# Nanobody design against a Bacteroidota AraC family regulator

The target is an AraC family transcriptional regulator from Bacteroidota, possibly a single domain of it.

Target sequence: MNKNYMFNVSVDAFARLTGRSLSGFKRDFSKIFKMAPKQWLKEKRLKEAYYLIKTQDKKPSDIYLDLGFENLSHFYSSFKKKFGITTTEV

Starting nanobody, numbered sequentially like the target: EVQLVESGGGLVQPGGSLRLSCVGSGRLDLYLFMGWYRQAPGQEPEFLARIFSNGVTEYADSVKGRFTISRDLAKSTVYLQMDYLKPEDTAVYYCNALDVLRVRKAWGQGTQVTVSS

The predicted pose of the binder on its target:
């Protein structure tokens, strides 16, 4: 299974909800945000994870699937790459 | 659930101006964009303008140059400034937002704008 599968599903839905083809959406999005939609969405969901852990004491094991990560190991590595600290250091 | 509340509609004379407001209940960074549509009786809904989370705007050709979308991040509010209003601008105006986490559009209940002498 592609490790970005759930992010790809969300990007497909964004294209539909904006009335664009997938390729058109990706092109327009990259012009607007200077970043691919999949990468942008991952970063947004990691920021949400930080918020949930810091302010609501949520456990990574309870949230990572809803944020589109396929397994907890990939969530932890992505989180540390983005923030420079582990979820326990938050 | 994100809630959006529009205000600022009313009756205005042709050539006049009106500013609509939309207050969101959630954090604005949770939206890909916020924007405005309108619907006149018997017509299909029409896209007007949207502002993306990074501040970039898009406008429908029909309103470009007359309508301006803006936002106030501190107040979680998006505005639609409407200038040089015409009778054909008469409609219910709706705020919407694309929720990044739930991957769905949220809509306000609408505010009536009537352009009449």
């Amino acid at each position: 299974m592609n490790k970005n599968y759930m992010f790809n599903v969300s990007v497909d839905a964004f294209a539909r909800l904006t009335g664009r083809s997938l390729s058109g959406f990706k092109r327009d999005f990259s012009k607007i945000f200077k970043m691919a939609p999949k990468q942008w969405l991952k970063e947004k969901r990691l920021k949400e994870a930080y918020y949930l852990i810091k302010t609501q004491d949520k456990k990574p094991s309870d949230i990572y699937l809803d944020l589109g990560f396929e397994n907890l190991s990939h969530f932890y590595s992505s989180f540390k790459k983005k923030f420079g600290i582990t979820t326990t250091e938050v | 659930e994100v809630q959006l509340v529009e205000s600022g509609g009313g009756l205005v004379q042709p050539g006049g101006s009106l500013r609509l407001s939309c207050v969101g209940s959630g954090r604005l960074d949770l939206y890909l964009f916020m924007g405005w549509y309108r619907q006149a009786p018997g017509q299909e809904p029409e896209f007007l303008a949207r502002i993306f989370s990074n501040g970039v705007t898009e406008y429908a050709d029909s309103v470009k140059g007359r309508f301006t979308i803006s936002r106030d991040l501190a107040k979680s509010t998006v505005y639609l400034q409407m200038d040089y209003l015409k009778p054909e601008d008469t409609a219910v105006y709706y705020c919407n937002a694309l929720d990044v986490l739930r991957v769905r559009k949220a809509w306000g209940q609408g505010t009536q704008v009537t352009v009449s002498s």

All structures and binding outcomes here come from computational prediction, not from measurement.

## Hydrophobic and charged contacts across the loops

The first candidate combines F52M in CDR2 with L98F in CDR3. Binder F52 rests on target I32 and F33, and binder L98 on target F14 and L17. The pair is expected to hurt badly, and no reliable binding mode emerges. Losing a ring at 52 or crowding position 98 could be responsible.

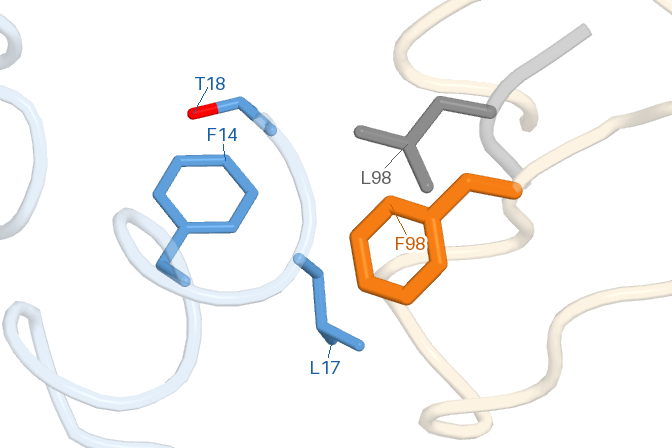
L98F beside target F14, L17 and T18, with the old side chain gray, the new one orange and target residues blue. Only one of the repeated predictions is pictured each time, with dashes for its possible hydrogen bonds; the text counts only contacts that most of the models share.

L101A and R104K both alter CDR3, where L101 lies against target E48 and R104 grazes target L17. This candidate is far inferior by the score and cannot be placed with confidence. Lysine preserves the charge, so the surface lost with alanine is the likelier cause, though the two are not tested apart.

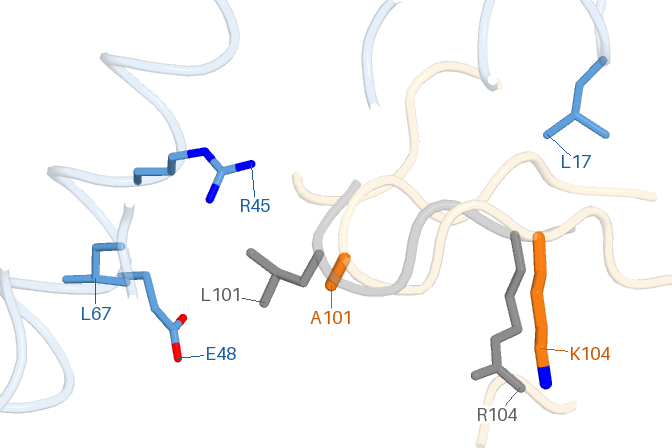
L101A and R104K near target L17, R45, E48 and L67.

R27V replaces a CDR1 arginine that forms a salt bridge with target E48 and leans on target Y51, while V103F enlarges a CDR3 residue touching target F14. Together they are expected to hurt, and the pose is uncertain. Valine cannot form the salt bridge, and phenylalanine may be too large.

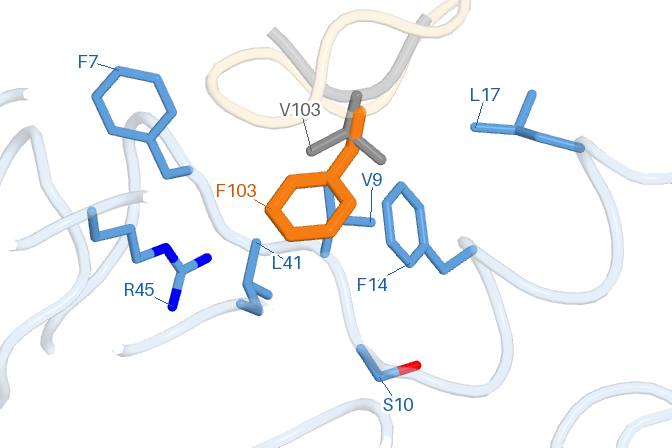
V103F near target S10, F14 and L17.

Next come E58S and R104H. In CDR2, E58 pairs with target R20, whereas binder R104 only brushes target L17. By the score the result is much inferior, with no dependable pose. Removing the acid may leave target R20 facing the binder's nearby R50 without a countercharge.

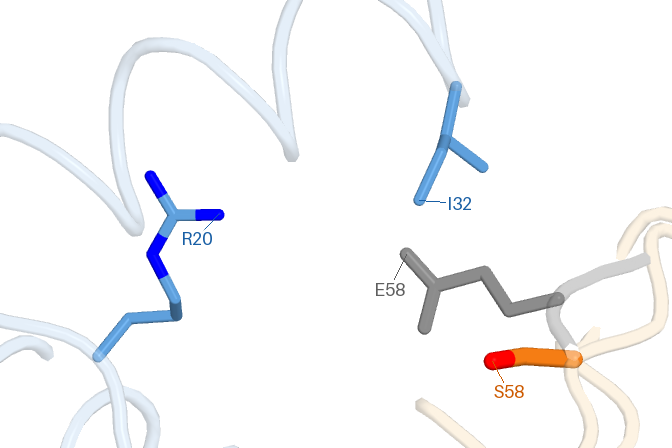
E58S near target R20 and I32.

L30I reshapes a CDR1 residue that scarcely reaches target E48, and L98Q changes the leucine on target F14 and L17. The combination is expected to hurt severely and yields no trustworthy complex. A polar amide plausibly suits that greasy patch poorly.

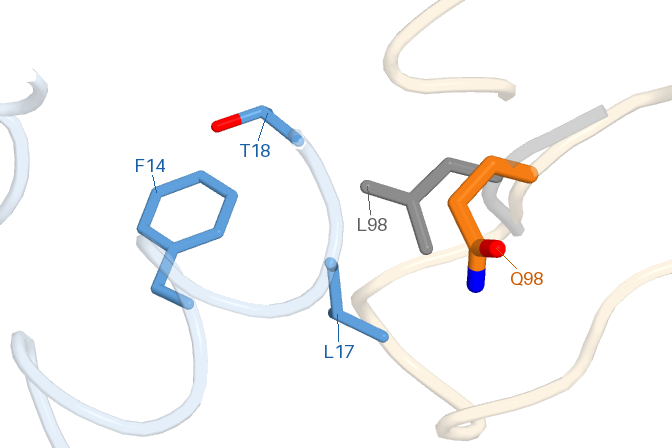
L98Q beside target F14, L17 and T18.

F52W enlarges the ring on target I32 and F33, and L101I moves the branch point of the side chain on target E48. This candidate is superior by the score and becomes the parent sequence. W52 keeps both partners, while I101 adds packing with target R45 and L67. Binder I101 and V100 both gain backbone hydrogen bonds with target R45, binder L30 settles against target E48, and binder L32 reaches target F14. Better seating of CDR3 may explain the gain, although the tryptophan could also contribute.

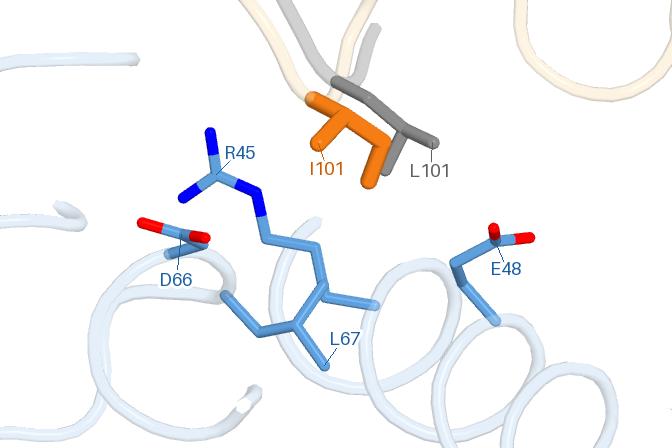
L101I among target R45, E48, D66 and L67.

## The aromatic cluster and its neighbors

L32W and V103M enlarge two hydrophobic residues. In CDR1, L32 nestles among target F14, F25, F29, F33 and W40, while binder V103 touches target S10 and F14. The larger pair is expected to hurt greatly, and the model finds no convincing placement. The aromatic cluster may have no room for tryptophan.

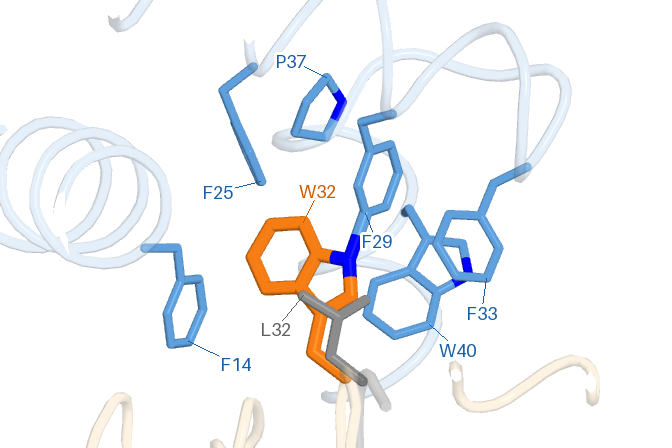
L32W among target F14, F25, F29, F33 and W40.

L30Y and L98Y put tyrosines where leucines meet target E48 and target F14 and L17, respectively. The score marks this candidate as far inferior, and its binding mode is unresolved. As with phenylalanine, a ring at 98 may fit poorly, but position 30 could share the blame.

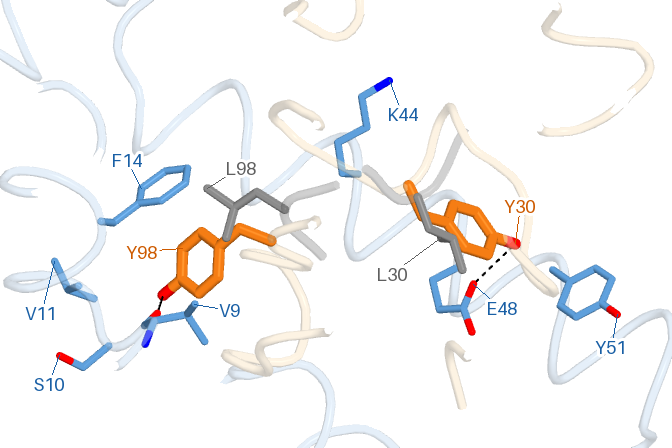
L98Y and L30Y with target S10, F14, K44, E48 and Y51.

N54M replaces a CDR2 asparagine that hydrogen bonds to the backbone of target I32 and touches target F33. It comes with L98I, at the contact with target F14 and L17. These substitutions are expected to hurt considerably. I98 keeps both partners, M54 stays on target F33, and binder W52 picks up target F25. The hydrogen bond disappears, however, suggesting that hydrophobic contact cannot replace it.

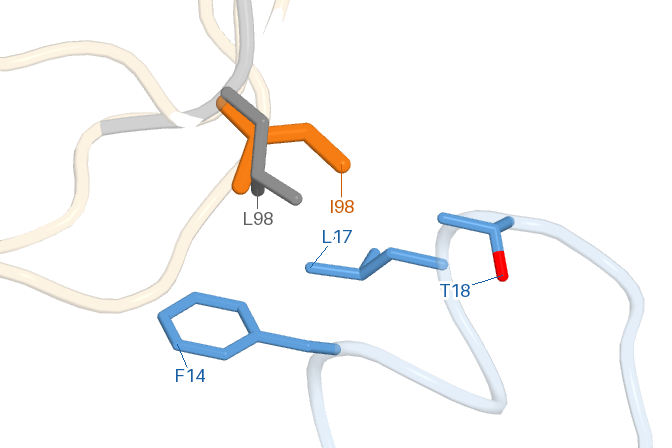
L98I beside target F14, L17 and T18.

## CDR3 from target L17 to R45

I101H accompanies V103L. Binder I101 has a backbone hydrogen bond with target R45 and contacts R45, E48 and L67, while binder V103 lies on target S10 and F14. The candidate is markedly inferior by the score, without a credible pose. Both positions lose a β-branched side chain, which may unsettle the loop.

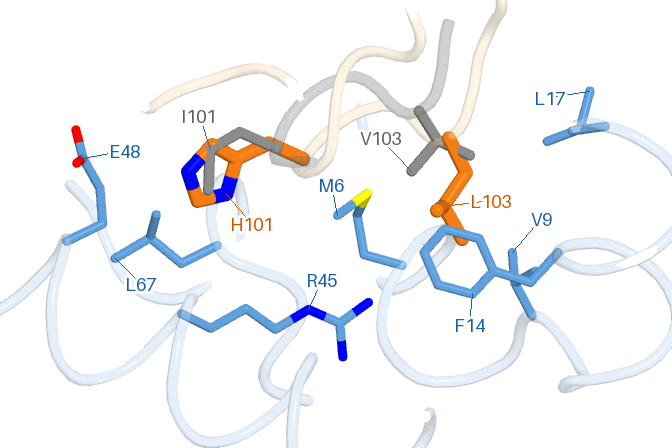
I101H and V103L near target F14, L17, R45, E48 and L67.

D99Y replaces an aspartate that just skims target F14. K105E reverses the charge of a lysine that lies on target L17 and hydrogen bonds to its backbone. The pair is expected to help, and both substitutions enter the parent sequence. Y99 has no consistent target contact, and E105 retains the packing without the hydrogen bond. Binder R50, W52 and V100 gain target T18, F25 and L41, respectively, while binder L32 loses target F25 and binder I101 loses target L67. These contacts do not clearly explain the improvement, which may be indirect.

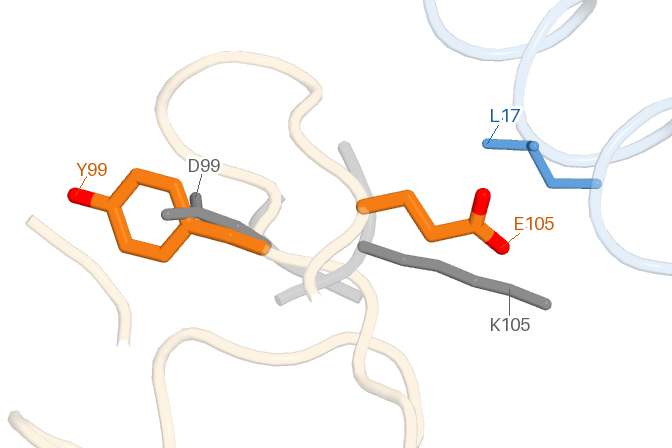
K105E and D99Y, shown with target L17.

## The flanking loops and the CDR3 tip

L30I returns, now with S53A in CDR2. Binder L30 is only lightly in touch with target E48, as is binder S53 with target F33 and W40. The score rates this candidate inferior. I30 remains peripheral and A53 packs against target F33, but binder R50 loses target T18. A small shift across the interface may outweigh alanine's local gain.

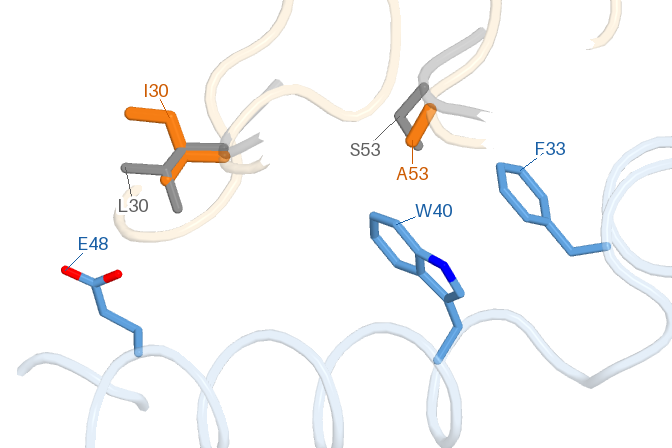
S53A and L30I near target F33, W40 and E48.

F33N changes the binder's CDR1 phenylalanine on target T18, and I101W changes the residue that touches target E48 and makes a backbone hydrogen bond with target R45. This combination is expected to hurt substantially. N33 makes no lasting contact, and W101 lies on target M6, K44 and R45 without the hydrogen bond. Binder R102 and V103 reach target Y5 and V9, but the recently gained contacts with target T18, F25 and L41 vanish. CDR3 seems drawn toward the target's N-terminus at the expense of central packing.

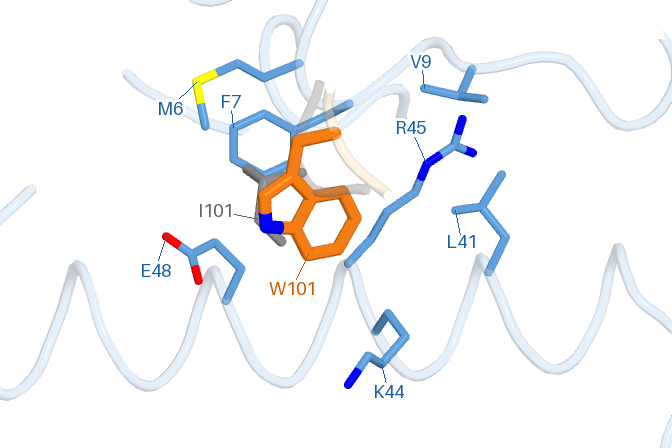
I101W near target M6, K44, R45 and E48.

N54T and E58Y alter two polar contacts in CDR2: N54's hydrogen bond to the target I32 backbone and E58's salt bridge with target R20. The result is far inferior by the score, and its placement is uncertain. Threonine may be too short for the hydrogen bond, and tyrosine lacks the charge.

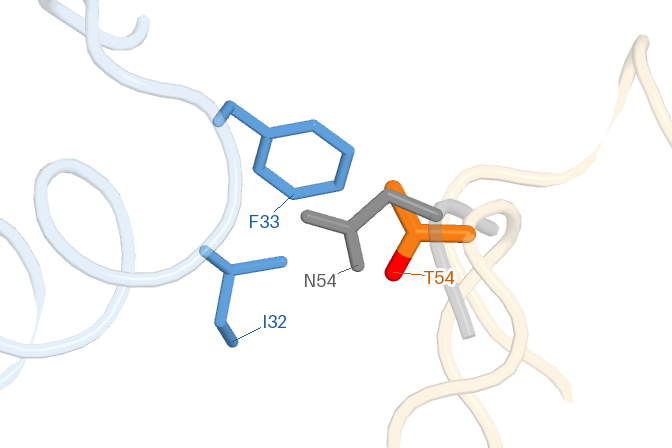
N54T beside target I32 and F33.

R27Y exchanges the arginine on target E48 and Y51 for a ring, and S53Y adds another where serine grazes target F33 and W40. The two are expected to hurt heavily, with no well-defined complex. A missing salt bridge and crowding at 53 are both plausible causes.

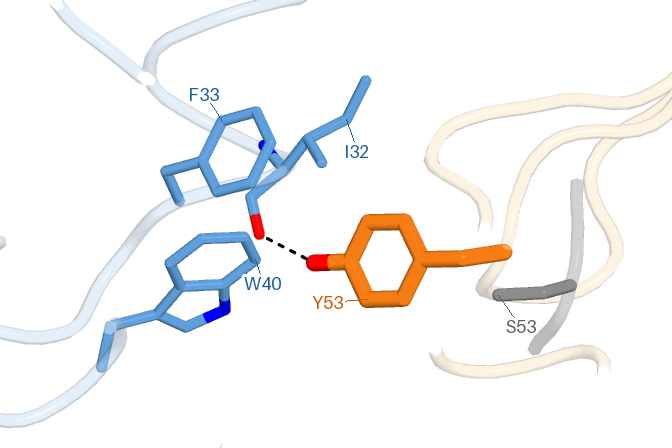
S53Y near target I32, F33 and W40.

V100L lengthens the valine on target F14, W40 and L41, while I101L restores the original leucine beside target E48. Both binder positions make backbone hydrogen bonds with target R45. By the score, this candidate is greatly inferior. The hydrogen bonds survive and L101 still meets target E48, but L100 trades target F14 for K44. Leaving the aromatic cluster may be costly, though the reversion could matter too.

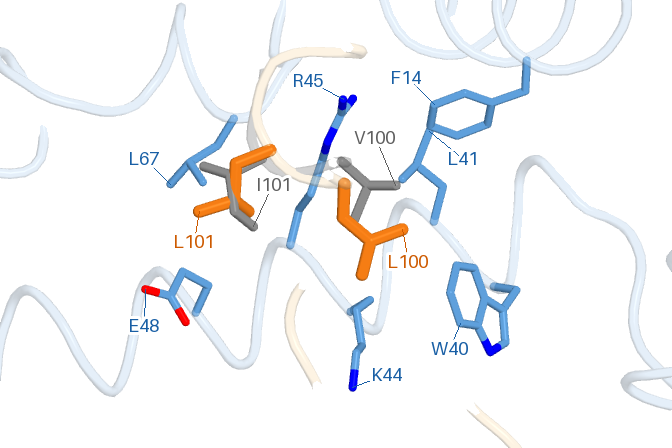
V100L and I101L among target F14, W40, L41, K44, R45 and E48.

## The resulting complex

The best design carries F52W, D99Y, L101I and K105E. It is far superior to the start by the score, and its predicted interface is moderately confident.

Final sequence: EVQLVESGGGLVQPGGSLRLSCVGSGRLDLYLFMGWYRQAPGQEPEFLARIWSNGVTEYADSVKGRFTISRDLAKSTVYLQMDYLKPEDTAVYYCNALYVIRVREAWGQGTQVTVSS

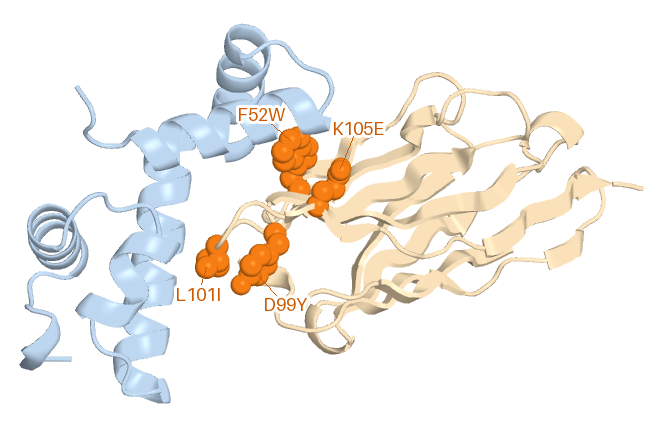
The whole final complex, with the target pale blue, the binder pale orange and side chains that differ from the start as orange spheres.

## What this target wants

Because substitutions came in pairs, preferences at single positions are inferences. The predictions favor modest aliphatic side chains around target F14: binder L32 in the aromatic cluster, L98 toward target L17, V100 against target W40 and L41, and V103 beside target S10. They favor isoleucine at binder 101, with backbone hydrogen bonds from 100 and 101 to target R45. Rings suit binder 52, on target F25, I32 and F33, and binder 33, on target T18.

Around this core, the favored design keeps binder N54 hydrogen bonded to the target I32 backbone, and salt bridges from binder R27, E58 and R102 to target E48, R20 and D66, respectively. Y99 and E105 are favored together for unclear reasons. The predictions argue against enlarging the aliphatic core residues, replacing L98, placing a ring at binder 53, or giving up the polar contacts at 27, 54 and 58.